Client: The target is a DUF4180 domain-containing protein from Kiritimatiellales, and the binder is a nanobody.

Target sequence: MGYQLEFENCGSYLYARLSGKDSFAASLSYWNKIADQIKQTKHDRLLVHENLIGELTEAEMYDLVVDLQDSGLIDVRIAFFDENPADESLNNLGQLVANHRGGDICIFKSLSTARRWIEQVHE

Starting nanobody: EVQLVESGGGLVQAGGSLRLSCVASGITIGNHLKAWYRQPPGNERDWVATIYRDLTGYADSVKGRFTVSRDNAKNTLYLQMNSLEPEDTATYYCWDLRNKIWGQGTLVTVSS

Folding the sequences together gives this model.
Amino acid sequence: MGYQLEFENCGSYLYARLSGKDSFAASLSYWNKIADQIKQTKHDRLLVHENLIGELTEAEMYDLVVDLQDSGLIDVRIAFFDENPADESLNNLGQLVANHRGGDICIFKSLSTARRWIEQVHE
Amino acid sequence: EVQLVESGGGLVQAGGSLRLSCVASGITIGNHLKAWYRQPPGNERDWVATIYRDLTGYADSVKGRFTVSRDNAKNTLYLQMNSLEPEDTATYYCWDLRNKIWGQGTLVTVSS
């Protein structure tokens, strides 16, 4: 697969960290593993921290979101932080497609702001 | 050869409206991802709005006030900005993801 995926149970939310190489196949793989981990831990909040090399096409990003529609992630509030600022436009596409289909994803420019946001959902 | 050219910026009073245009040449606006960004004076570029096919998305700070749209026959992307506030003062840029190109920008100044 070319990527590493690590989880940390942060109490009210699950933290997932990704590093290594990205591709459509890799993305489908690690998002399904994240969905499985969410089901196992019963979290409804997720912080995804990406540090990946590789770029999906627009069509691949669209197809990825569609392929994950039934994964259970639609019911999970997701904070998303990508260490590579060059990915912003493509990540915004993923957010747009996912949220249009009923998801709840917000993209952040720093890990600290993402963490603060995902911790504050009670209020 | 490939070019995005913004226009429609200017000075407007708070509460006013402007419509920005971004005309493409050498590429088509089409169904591919286009976005508006803005750069407030002395600050970094911030995402404003994205359009992909029929889907649109907005930054929280502009939701309900700004509308992105496109006219493929005119090969033009638009940003309708209503209820403008002084915080909206910035140079506005259009962005094409496929070719990774920016326009030259158009300045919007909102006075109180």
């Amino acid at each position: 697969m070319g990527y590493q995926l690590e989880f940390e149970n942060c109490g009210s939310y699950l933290y997932a960290r990704l590093s290594g190489k990205d591709s459509f196949a890799a993305s489908l793989s690690y998002w399904n593993k994240i969905a499985d981990q969410i089901k196992q831990t019963k979290h409804d909040r997720l912080l995804v921290h990406e540090n990946l090399i590789g770029e999906l096409t627009e069509a691949e990003m669209y197809d990825l979101v569609v392929d994950l529609q039934d994964s259970g992630l639609i019911d999970v509030r997701i904070a998303f932080f990508d260490e590579n600022p060059a990915d912003e436009s493509l990540n915004n596409l993923g957010q747009l497609v996912a949220n249009h289909r009923g998801g709840d994803i917000c993209i952040f420019k720093s890990l600290s702001t993402a963490r603060r946001w995902i911790e504050q959902v009670h209020e | 050869e490939v070019q995005l050219v913004e226009s429609g910026g200017g000075l407007v009073q708070a509460g006013g409206s402007l419509r920005l245009s971004c005309v493409a040449s050498g590429i088509t606006i089409g169904n591919h991802l286009k976005a508006w960004y803005r750069q407030p004076p002395g600050n970094e570029r911030d995402w404003v709005a994205t359009i992909y096919r029929d889907l649109t998305g907005y930054a929280d700070s502009v939701k309900g006030r700004f509308t992105v749209s496109r006219d493929n026959a005119k090969n033009t992307l638009y940003l309708q900005m209503n209820s403008l506030e002084p915080e909206d003062t910035a140079t506005y840029y259009c962005w094409d993801l496929r070719n990774k190109i920016w326009g030259q920008g158009t300045l919007v100044t909102v006075s109180s």

What is the site like?

Consultant: It is mostly helical. Target L90, L93, L96 and V97 offer hydrophobic surface, alongside polar E55, E58, S89 and K109. Numbering is sequential along each chain, not by an antibody scheme. All structures and effects here are computed, not measured by experiment.

Client: Is binding worse or better with L33V in the nanobody?

Consultant: Predicted to be better, making this mutant the current lead. CDR1 residue 33 keeps its backbone hydrogen bond to target E58 and its packing against L93, and valine also packs against E58. The shorter side chain probably fits more snugly, although binder Y37 and L97 each give up a contact.

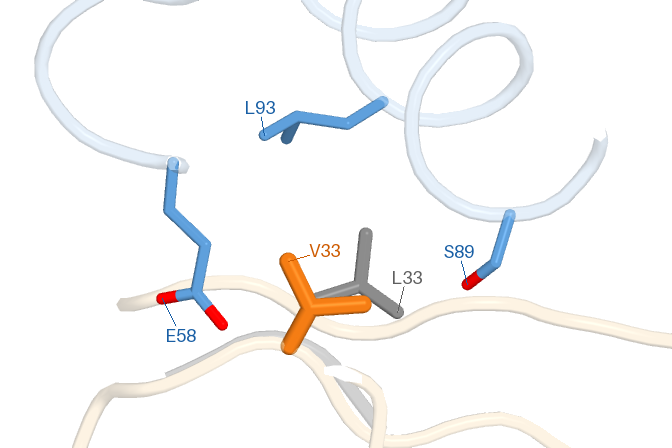
L33V, with the old side chain gray, the new one orange and target E58, S89 and L93 blue. Here and below, any dashes link polar atoms that lie close in one sampled model; the discussion ignores those that don't recur across predictions.

Client: How would you describe the impact of Y52D?

Consultant: Negative, most likely. The CDR2 tyrosine lies against target E58, Y62 and L93. Aspartate hydrogen-bonds to Y62 but loses the others, and E58 may repel its charge.

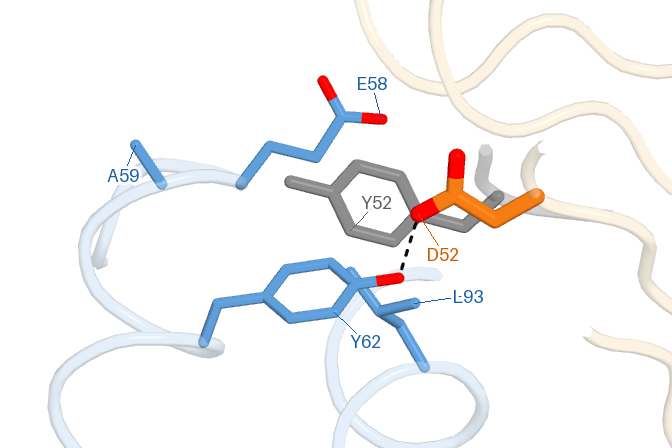
Y52D beside target E58, Y62 and L93.

Client: Could you help me understand how L97P affects recognition?

Consultant: Recognition is predicted to suffer. The CDR3 leucine rests on target S89 and L90. The mutant cannot be placed reliably, so its contacts are unknown.

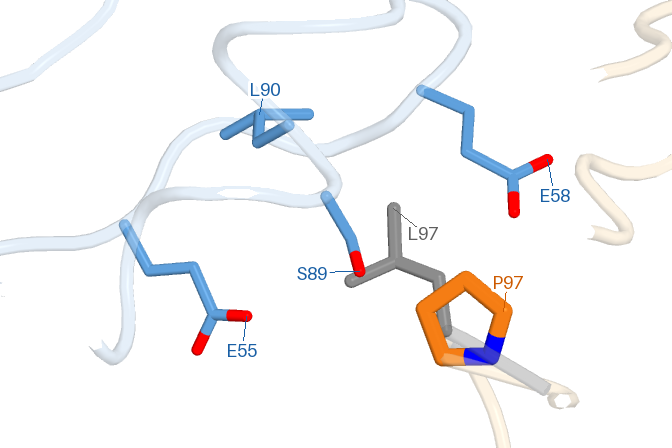
L97P with target E55, E58, S89 and L90.

Client: How should R53Y rank against the current lead?

Consultant: Above it in predicted binding, so it is carried forward. The CDR2 arginine only grazes target Y62, and tyrosine makes no lasting contact. Binder L97 regains packing against target E58, so the benefit may be indirect.

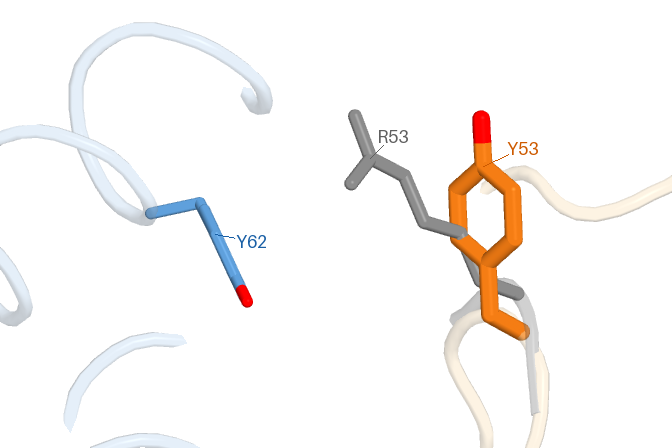
R53Y near target Y62.

Client: Is binding worse or better with N31D?

Consultant: Neither, as modelled, so N31 stays. Neither side chain holds a contact with the target from this CDR1 position.

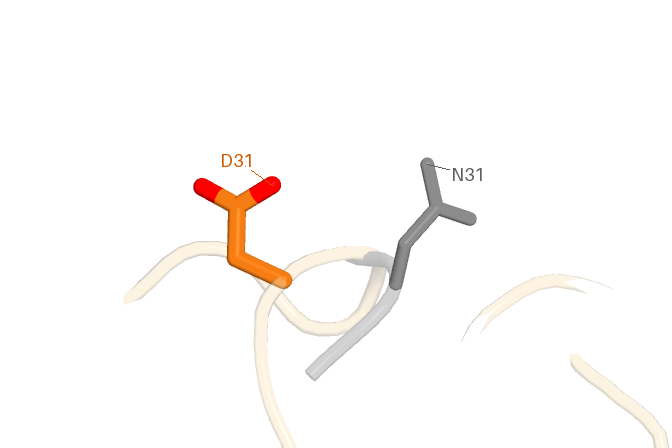
N31D, with no target residue near enough to draw.

Client: What impact does L97P have now that Y53 is present?

Consultant: Negative, most likely. Leucine reaches target E58, S89 and L90, whereas proline keeps only S89. Binder W95 also loses its packing on S89, and new contacts from binder Y37 to target E88 apparently cannot compensate.

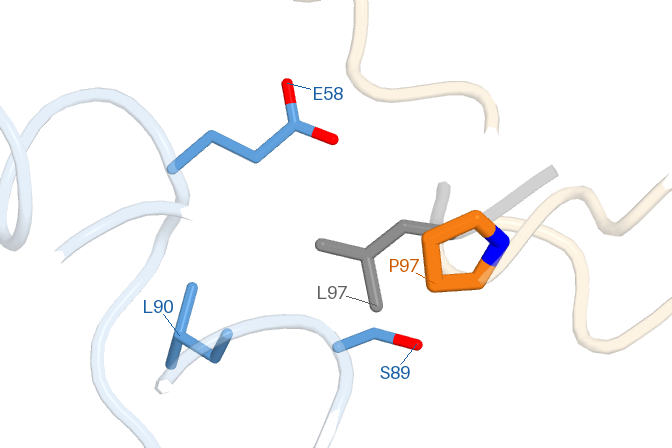
L97P beside target E58, S89 and L90.

Client: How does K34Q affect recognition?

Consultant: Predicted recognition improves greatly, and this mutant becomes the current lead. Neither lysine nor glutamine steadily touches the target from this CDR1 position, so the contacts don't explain the gain.

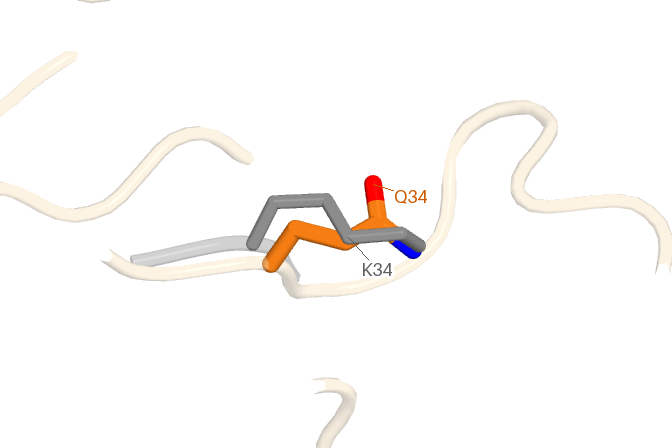
K34Q, with no target residue within drawing range.

Client: Where does L97P rank against this lead?

Consultant: Far below it in the predictions. Proline again loses target E58 and L90, and binder K100 now loses its salt bridge to target E55. Proline's constrained backbone may distort CDR3.

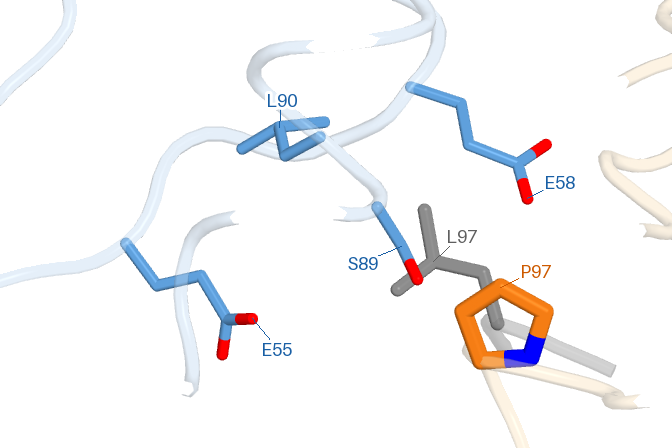
L97P among target E55, E58, S89 and L90.

Client: Is binding worse or better with V33F?

Consultant: Predicted to be far worse. The backbone bond to target E58 survives, but phenylalanine trades E58 packing for S89 and N92, while binder L97 loses S89. The ring probably crowds its neighbours.

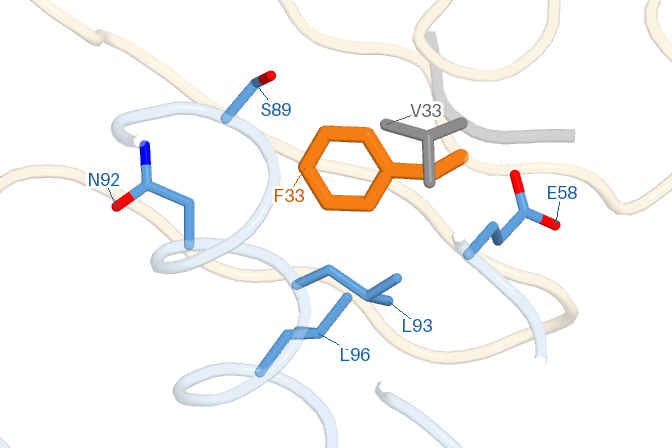
V33F with target E58, S89, N92 and L93.

Client: How would you describe the impact of V33H?

Consultant: Strongly negative, most likely. No dependable pose emerges, but histidine may be too large and polar for valine's place against target E58 and L93.

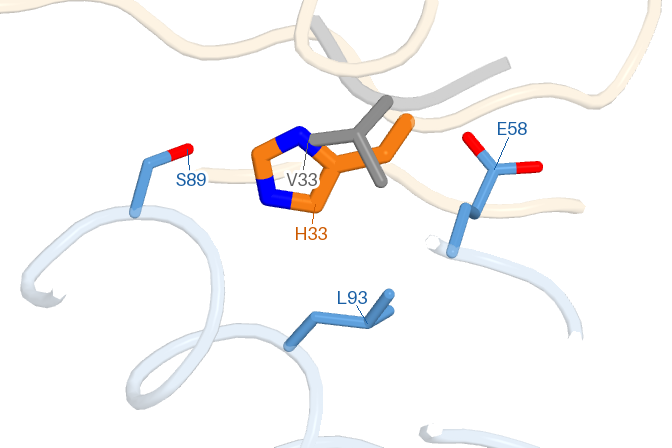
V33H near target E58, S89 and L93.

Client: What does Y52R do to recognition?

Consultant: Recognition is expected to suffer badly. The mutant's placement is uncertain, though a flexible, charged arginine is plausibly a poor substitute for a ring against target E58, Y62 and L93.

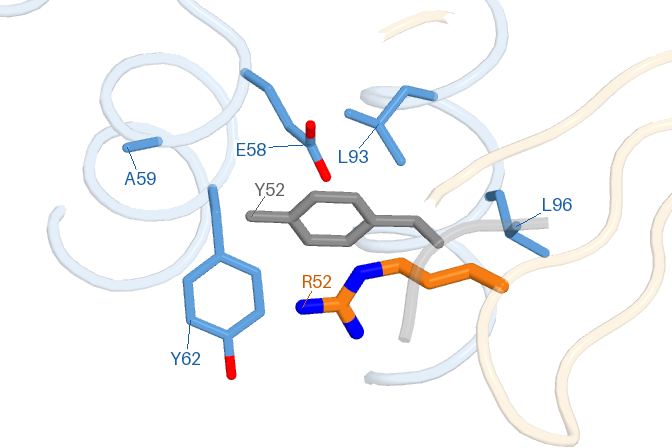
Y52R with target E58, Y62, L93 and L96.

Client: How should V33L rank?

Consultant: Far below the current lead in predicted binding. Restoring leucine loses packing on target E58, and binder Y52 loses target Y62. Together with phenylalanine and histidine, this suggests little room for anything larger than valine.

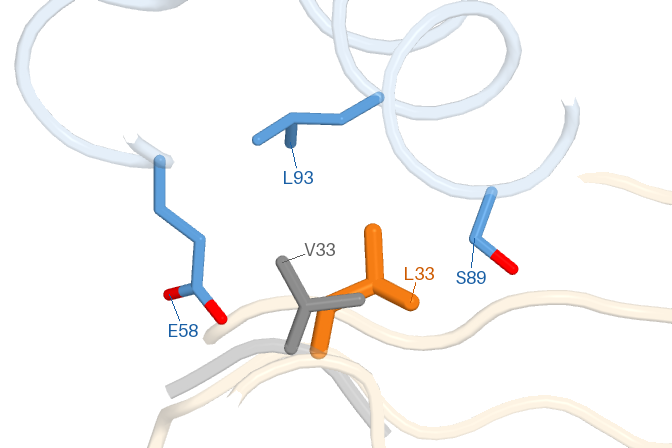
V33L beside target E58, S89 and L93.

Client: Is binding worse or better with L55W?

Consultant: Much worse, as computed. The CDR2 leucine sits against target L96 and H100. Tryptophan keeps both, adds Y62 and V97, and hydrogen-bonds to H100. Those contacts don't explain the loss; perhaps the bulk strains the fit.

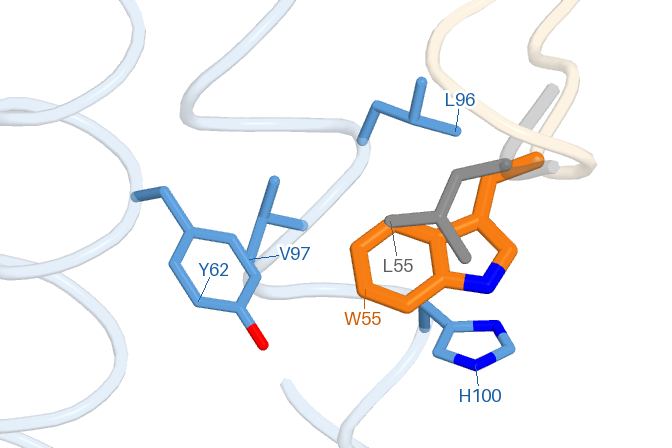
L55W with target Y62, L96, V97 and H100.

Client: What is the impact of G57P?

Consultant: Very negative, most likely. The CDR2 glycine just brushes target L96, and the mutant has no trustworthy pose. Proline may forbid a backbone shape that glycine allows.

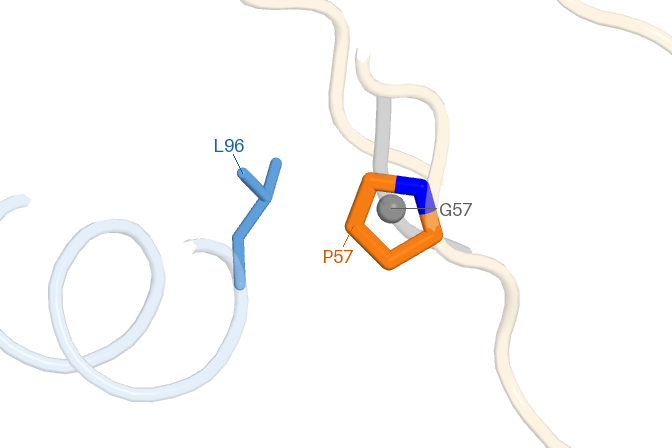
G57P near target L96.

Client: I wonder how Y52L affects recognition.

Consultant: Predicted recognition falls sharply. Leucine keeps target L93 but loses E58 and Y62, and binder H32 loses its hydrogen bond to E58. Despite new contacts elsewhere, hydrophobicity without the ring's reach seems insufficient.

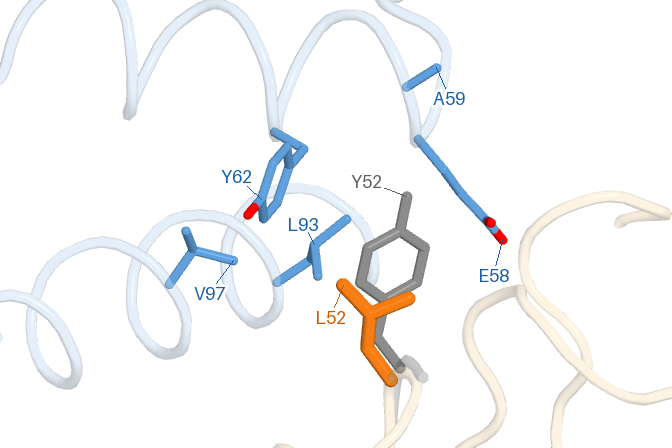
Y52L beside target E58, Y62, L93 and V97.

Client: Where does K100N rank?

Consultant: Far below the current lead, by prediction. The CDR3 lysine forms a salt bridge with target E55. The mutant's pose is unresolved, but neutral asparagine cannot supply that charge pairing, which is a likely cause.

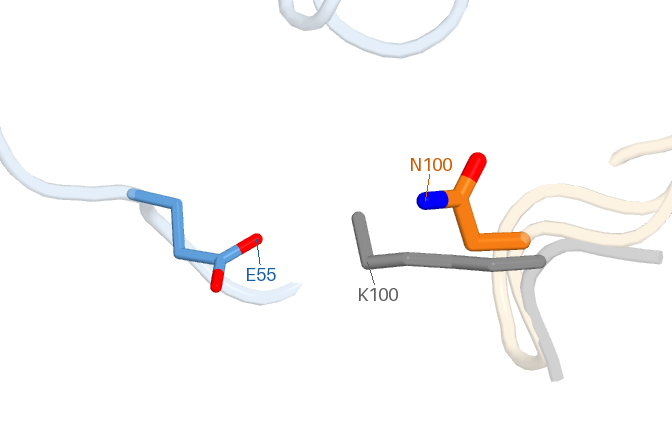
K100N with target E55.

Client: Is binding worse or better with T56W?

Consultant: Worse, as modelled. Both side chains only skim target L96 from CDR2, so the contacts offer no explanation.

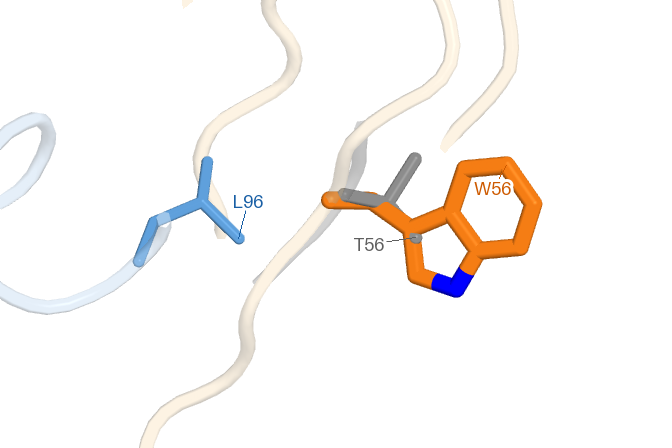
T56W near target L96.

Client: How would you describe the impact of L97Q?

Consultant: Positive, most likely, and it joins the current lead. Glutamine keeps leucine's packing on target E58 and L90 while hydrogen-bonding to E55 and S89. Binder Y37 also gains contacts with target E88 and N92. An amide on a flexible stem seems to suit this partly polar patch.

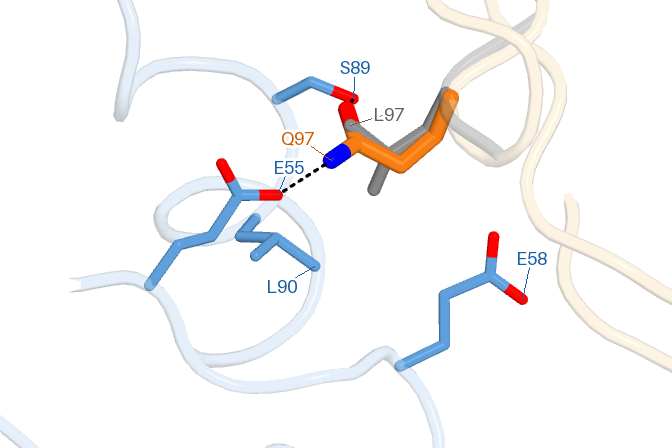
L97Q among target E55, E58, S89 and L90.

Client: How should W95L rank against that lead?

Consultant: About level in predicted binding, so W95 stays. The CDR3 tryptophan packs against and hydrogen-bonds to target S89, which leucine hardly reaches. Binder Q97 trades its S89 hydrogen bond for packing, and binder R98 gains a backbone hydrogen bond with target E58, perhaps compensating.

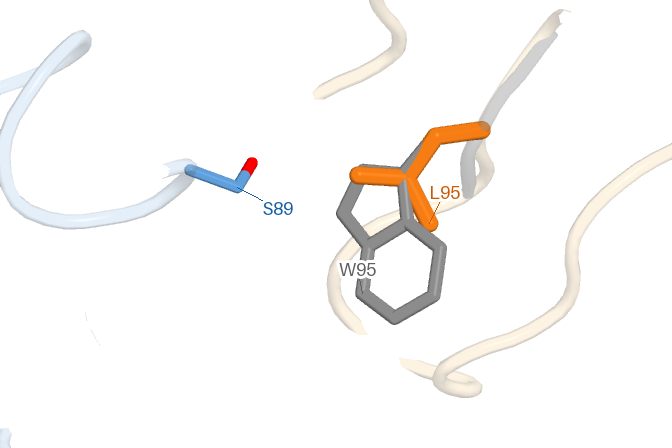
W95L beside target S89.

Client: Which design comes out best overall?

Consultant: L33V/K34Q/R53Y/L97Q, which is predicted to bind far better than the start and has a confidently modelled interface.

Final sequence: EVQLVESGGGLVQAGGSLRLSCVASGITIGNHVQAWYRQPPGNERDWVATIYYDLTGYADSVKGRFTVSRDNAKNTLYLQMNSLEPEDTATYYCWDQRNKIWGQGTLVTVSS

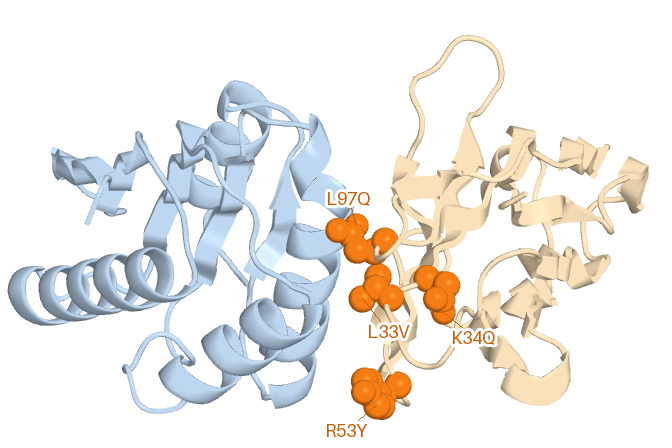
The final complex, with the target pale blue, the binder pale orange and the mutated side chains as orange spheres.

Client: What does this target want from a binder?

Consultant: The predictions favor a close fit around target E58 and L93, with compact valine at binder position 33, tyrosine at 52 extending to target Y62, and H32 hydrogen-bonding to E58. They favor leucine at 55 against target L96 and H100, glutamine at 97 bonding to target E55 and S89, and lysine at 100 pairing with E55. Binder Q34 and Y53 help without steady contact. Framework Y37, R45, D46 and W47 meet target E88, N92 and K109, though no mutation tests them.

The predictions argue against larger residues at binder position 33, replacing Y52 or K100, tryptophan at 55 or 56, and proline at 57 or 97. They favor matching size and polarity over simply adding contacts.